Mutations in a nanobody against an archaeal HEPN domain-containing protein

The target was a HEPN domain-containing protein from Archaea, possibly a single domain of it: MDIEECYSKGFIRKTSIDKELMKSLVKMSESKIIAINSAKIDEITISAYVSMAYDALREILEAICIGKGYKVTSHQCIGELLKTITLNFEYVEFDRMRYIRNGINYYGKEIDLEQGKELLQKILALRVKIKERELKN

The starting nanobody, numbered sequentially along its chain, was: QVQLQESGGGLVQPGGSLRLSCAASGSISSLARMGWYRQPPGKQREWVATIFRNDIAVYADSVKGRFAISRDNAKNTVYLQMNDLKPEDTAVYYCNASDLLSSSWGQGTQVTVSS

Structure prediction before any mutation:
Amino acid sequence: MDIEECYSKGFIRKTSIDKELMKSLVKMSESKIIAINSAKIDEITISAYVSMAYDALREILEAICIGKGYKVTSHQCIGELLKTITLNFEYVEFDRMRYIRNGINYYGKEIDLEQGKELLQKILALRVKIKERELKN
Amino acid sequence: QVQLQESGGGLVQPGGSLRLSCAASGSISSLARMGWYRQPPGKQREWVATIFRNDIAVYADSVKGRFAISRDNAKNTVYLQMNDLKPEDTAVYYCNASDLLSSSWGQGTQVTVSS
């Protein structure tokens, strides 16, 4: 789904800036990070925590979209929008993370523990990098 | 809110090493994360590294493979081991501690990489 289709299907809408919603999304994202940091991560739990880390990243990205005046209701369209309106957005990295998370959540795909730990670290690093770059406060 | 004090900065030649320390005035074991940031001359402060409560460490691309963040909960101290230093690593380095509601910053320590 490209950016034009995202608009035509109503997944991206121009909105007023809602700073309260931005703060709420950042707080929700931080809560997930706290949960991950307290976690026992093993072969049984890795897929759940990868999915949670992805959601924490997505909440940061959604907050960024809102701060730029956009409401986005599709994860794919968040990536398409940010690729369009920001320079050097890590689109390929994010889109791969979204693909893997969808495999876990919708197709029951299991992730190898070592691969899952590597992916988890990549998601956490990307989240901090983008948050610090775009949401300085 | 904890108070943070950085130390270990200084002048070093390219290719050299330094170890920064960040001493906290209280327990760091309950903090969600601690990290290092730097402000190069004439530039905005930028993220360097983060260590989480479960000891997962993440790094900015520019320092990955050269820097290592660690912590000692018994000493309430976070470290940044900096190896293979380059002139572009010249900056004031700040320690940061964060939880859900707040963050605390140190006063900074100067690192200068110059021949």

All structures and changes in binding described here were predicted by computation, and none was measured.

(1) The first variant put aspartate in place of the nanobody's Asn54, a CDR2 residue that hydrogen-bonded to the backbone of target Ile36 and rested against target Asn37. It scored far below its parent, the starting design, and could not be placed reliably on the target. Aspartate has nearly the shape of asparagine, so the likely trouble was exchanging a hydrogen-bond donor for a negative charge.

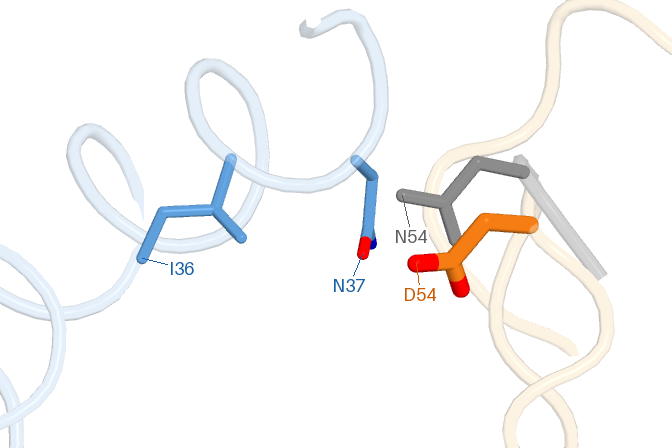
Aspartate in place of Asn54, with the old side chain gray, the new one orange, and target Ile36 and Asn37 blue. The close-ups each come from a single predicted structure, whose polar contacts are dashed; the text counts only contacts that most of the models share.

(2) Next came valine in place of Leu100, which lay in CDR3 against target Glu30 and Ile34. The variant scored about level with the parent and was set aside. Valine reached the same residues, suggesting that a slightly shorter hydrophobic side chain made little difference.

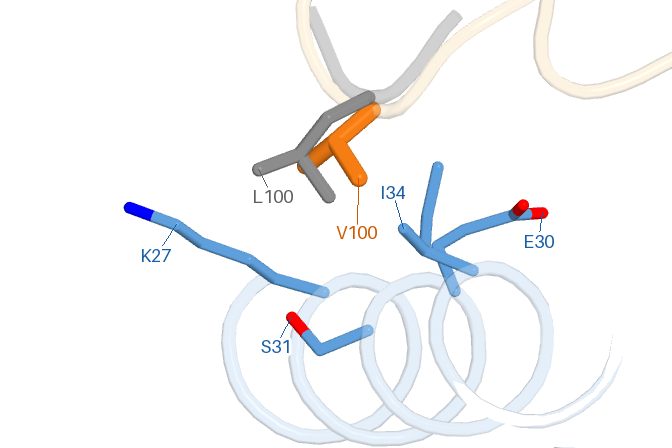
Valine in place of Leu100, near target Lys27, Glu30, Ser31 and Ile34.

(3) In CDR2, isoleucine went in place of Phe52, whose ring met target Ile33, Asn37 and Leu124. Predicted affinity was essentially unchanged, and phenylalanine stayed. Isoleucine touched target Val128 instead, as did binder Thr50, while binder Leu100 lost its contacts. A different hydrophobic side chain was apparently accommodated by repacking.

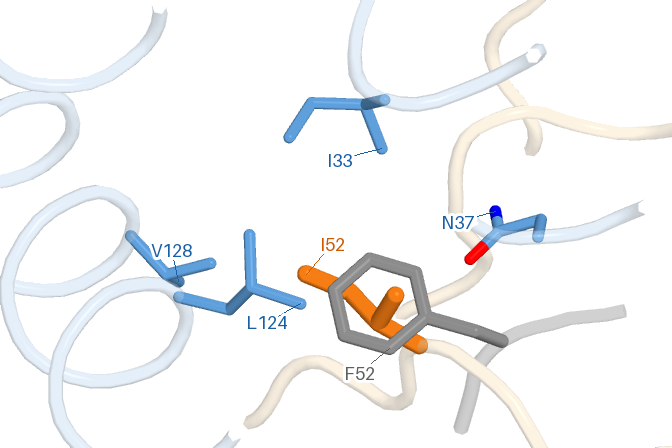
Isoleucine in place of Phe52, among target Ile33, Asn37, Leu124 and Val128.

(4) Glycine in place of Leu100 removed the side chain lying against target Glu30 and Ile34. This mutation was expected to enhance affinity, and the variant became the parent. Glycine only grazed those residues, so leucine's packing seemed dispensable. A more flexible CDR3 may have settled better, though the contacts alone did not explain the gain.

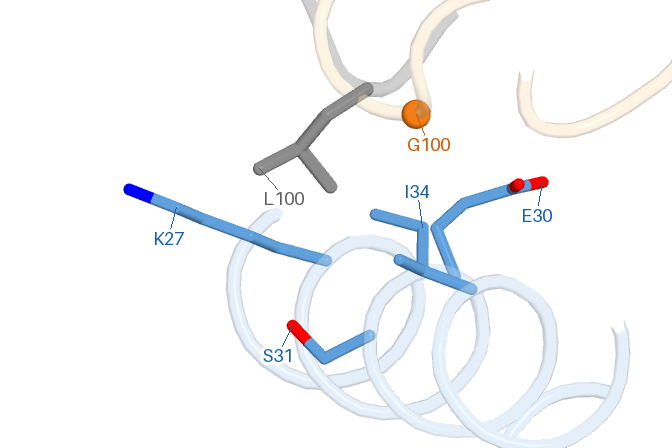
Glycine in place of Leu100, near target Lys27, Glu30, Ser31 and Ile34.

(5) Aspartate in place of Asn54 was then tried on the new parent, where asparagine bonded to the backbone of target Ile36 and shared a backbone-to-backbone hydrogen bond with target Asn37. The variant scored far below the parent. Again no dependable binding arrangement emerged, consistent with a backbone carbonyl on the target needing a donor that aspartate could not supply.

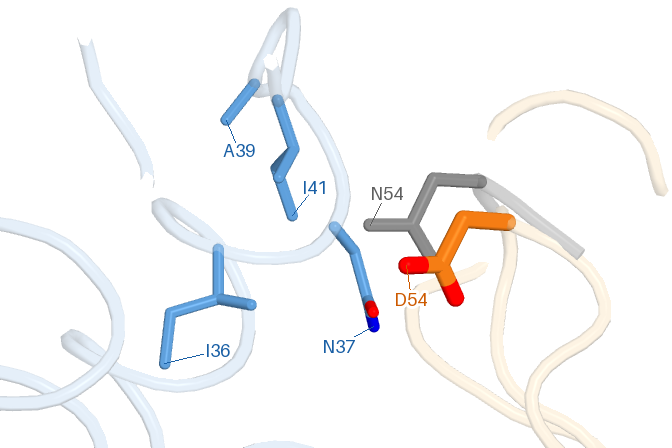
Aspartate in place of Asn54, beside target Ile36, Asn37, Ala39 and Ile41.

(6) In CDR1, glutamine was put in place of Arg33, which formed a salt bridge with target Glu30. The mutation was expected to reduce affinity and was dropped. Glutamine merely brushed target Ile33. Being shorter and neutral, it probably could not replace arginine's attraction to the glutamate.

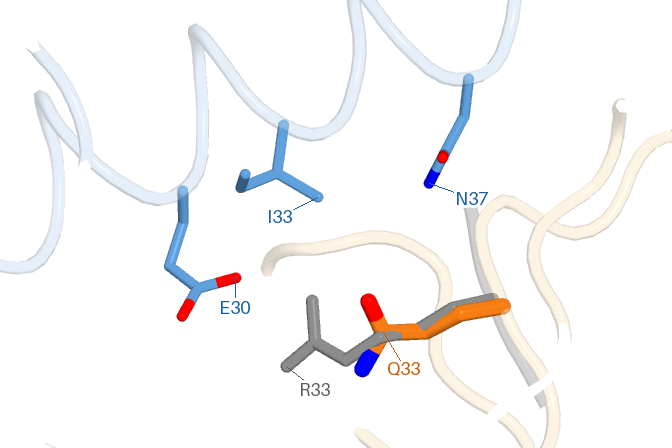
Glutamine in place of the binder's Arg33, near target Glu30, Ile33 and Asn37.

(7) Glutamate in place of Phe52 changed the residue facing target Ile33, Asn37 and Leu124. This variant scored far below the parent, and its position on the target was uncertain. Since isoleucine had been tolerated, the likely cost was bringing a charge into a largely hydrophobic patch, more than losing the ring.

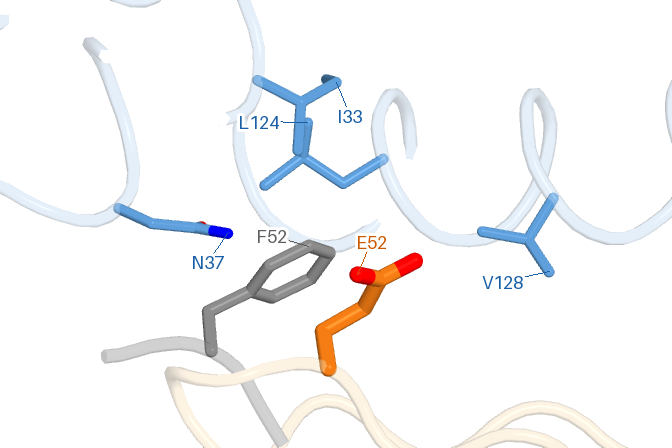
Glutamate in place of Phe52, among target Ile33, Asn37, Leu124 and Val128.

(8) The next variant had isoleucine in place of Ala57, a CDR2 residue in faint contact with target Gln121. It scored above the parent and replaced it. The backbone of Ile57 hydrogen-bonded to Gln121, and the binder's framework Gln44 reached target Arg133 and Lys136, although binder Tyr37 lost its hydrogen bond to target Glu132. Beta-branched side chains favor an extended backbone, so isoleucine may have helped by positioning the strand.

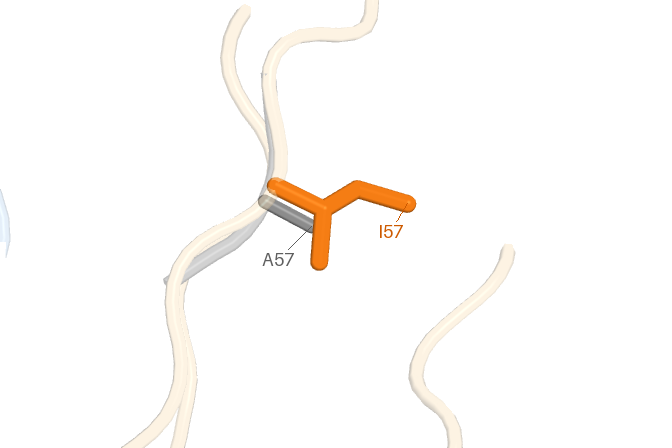
Isoleucine in place of Ala57, with no target residue near enough to draw.

(9) Next door, threonine went in place of Ile56, which lightly touched target Ile36, Leu120, Gln121 and Leu124. The mutation was expected to reduce affinity sharply, so Ile56 stayed. No convincing complex was predicted. Light as the old contacts were, isoleucine may have covered a mostly hydrophobic surface that suited the smaller, polar threonine poorly.

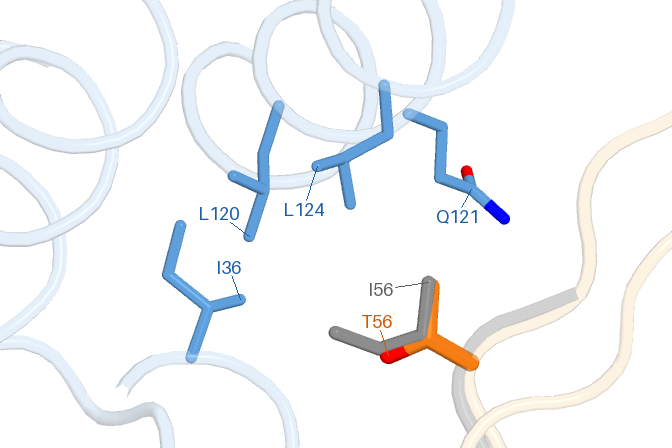
Threonine in place of Ile56, laid onto the parent's pose beside target Ile36, Leu120, Gln121 and Leu124.

(10) In CDR3, lysine was put in place of Ser98, which had no consistent contact with the target. The variant scored far above the parent and was carried forward. Lysine made no lasting contact either, but binder Arg33 now leaned on target Ile33, and binder Arg53 touched target Asn37 and bonded to it through its own backbone. The benefit was presumably indirect, perhaps through loop shape or overall charge.

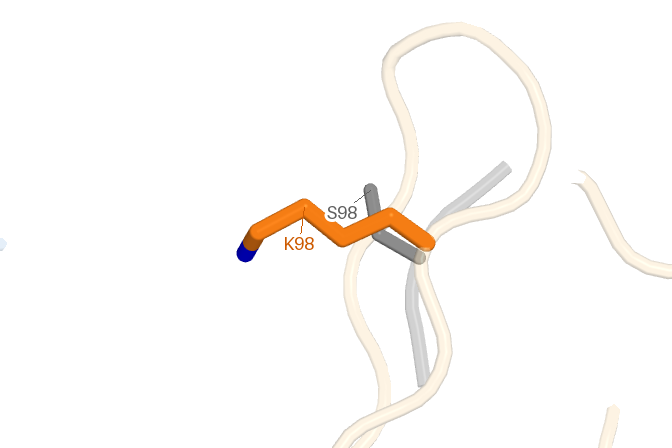
Lysine in place of Ser98, with no target residue near enough to draw.

(11) Glycine in place of Arg33 removed a side chain that paired with target Glu30, lay against target Ile33 and sat near the like charge of target Arg127. The variant scored far below the parent. Glycine held no stable contact, and binder Arg53 lost its hold on target Asn37. Together with the glutamine result, this suggested that arginine's charge and reach outweighed any repulsion from Arg127.

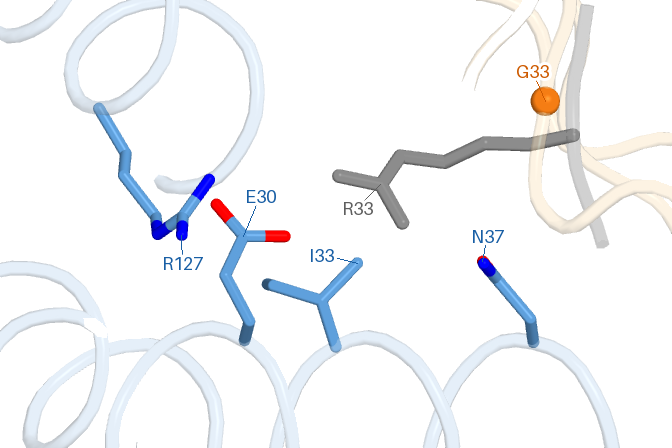
Glycine in place of the binder's Arg33, near target Glu30, Ile33, Asn37 and Arg127.

(12) Then came asparagine in place of Leu101, a CDR3 residue resting on target Lys27 and Ile34. Predicted affinity hardly moved, and the parent was retained. Asparagine kept only a glancing contact with Ile34, so leucine's packing probably contributed little.

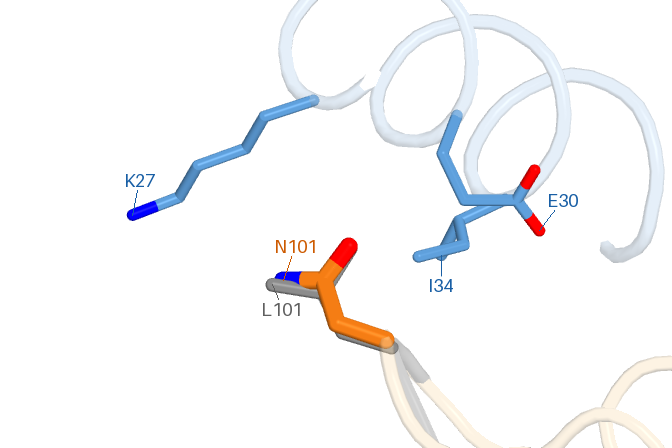
Asparagine in place of Leu101, near target Lys27, Glu30 and Ile34.

(13) Valine went in place of Asn54, which by now hydrogen-bonded to the backbones of target Ile36 and Ala39, besides its backbone bond and packing with target Asn37. The mutation was expected to reduce affinity greatly and was not kept. Valine simply touched Ala39, and the salt bridge from binder Arg45 to target Glu132 disappeared. New contacts elsewhere, including a salt bridge from binder Asp61 to target Lys129, did not compensate. Like aspartate, valine lacks a side-chain donor, the likeliest common cause.

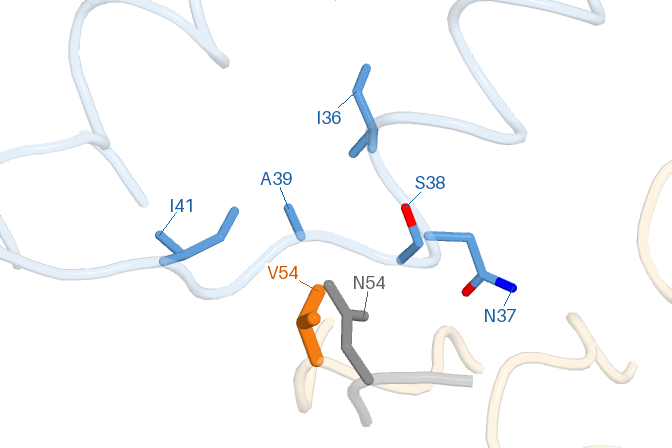
Valine in place of Asn54, beside target Ile36, Asn37, Ser38, Ala39 and Ile41.

(14) In CDR1, tyrosine was put in place of Leu31, which only skimmed target Asn37. The variant scored on a par with the parent and was not adopted. Tyr31 hydrogen-bonded to Asn37 through its own backbone, so the ring itself seemed to add little.

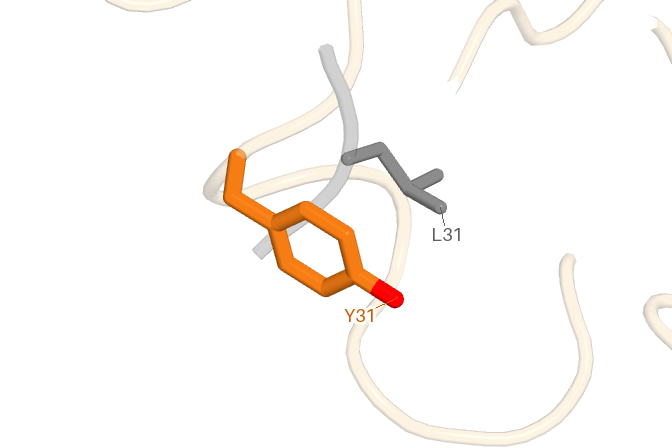
Tyrosine in place of Leu31, with no target residue near enough to draw.

(15) Threonine went in place of Arg53, a CDR2 residue that lay against target Asn37 and bonded to it through its own backbone. No appreciable change in affinity was expected, and the parent stood. Threonine kept those contacts and added hydrogen bonds to the side chain and backbone of Asn37. These may have done little more than replace bonds to water.

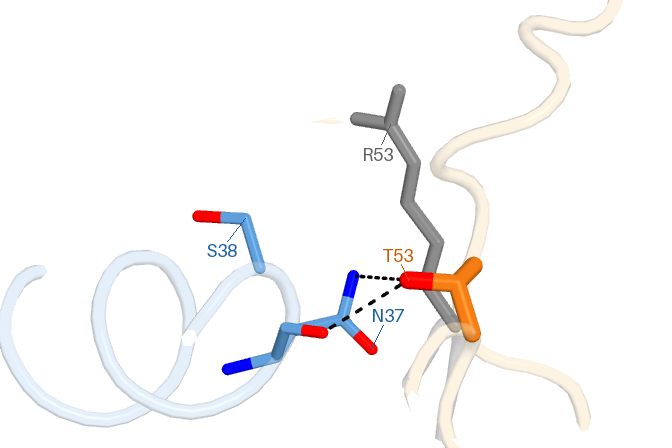
Threonine in place of Arg53, beside target Asn37 and Ser38.

The best design was variant 10, which scored far above the start and had a confidently predicted interface. It carried glycine in place of Leu100, isoleucine in place of Ala57 and lysine in place of Ser98: QVQLQESGGGLVQPGGSLRLSCAASGSISSLARMGWYRQPPGKQREWVATIFRNDIIVYADSVKGRFAISRDNAKNTVYLQMNDLKPEDTAVYYCNAKDGLSSSWGQGTQVTVSS

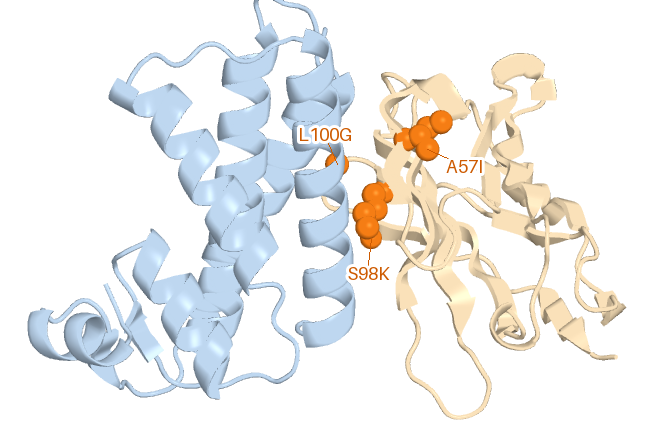
The final complex, with the target pale blue, the binder pale orange and the side chains that differ from the start as orange spheres.

The predictions favored a binder anchored by CDR2 and Arg33. Position 54 called for asparagine, with its amide facing the target backbone at Ile36 and Ala39, and position 33 for a long, positive side chain opposite target Glu30. Hydrophobic side chains suited the patch around target Leu124: phenylalanine or isoleucine at binder position 52, and isoleucine at 56. The binder's Tyr37, Arg45, Trp47 and Val58 lined the target helix from Gln121 to Glu132, but their importance went untested.

Around that core, the predictions preferred Ile57, Lys98 and Gly100 in the binder, apparently for indirect reasons, and were indifferent to the mutations tried at positions 31, 53 and 101. They argued against a negative charge at 52 or 54, losing the donor at 54, a small polar residue at 56, and a shorter, neutral residue at 33.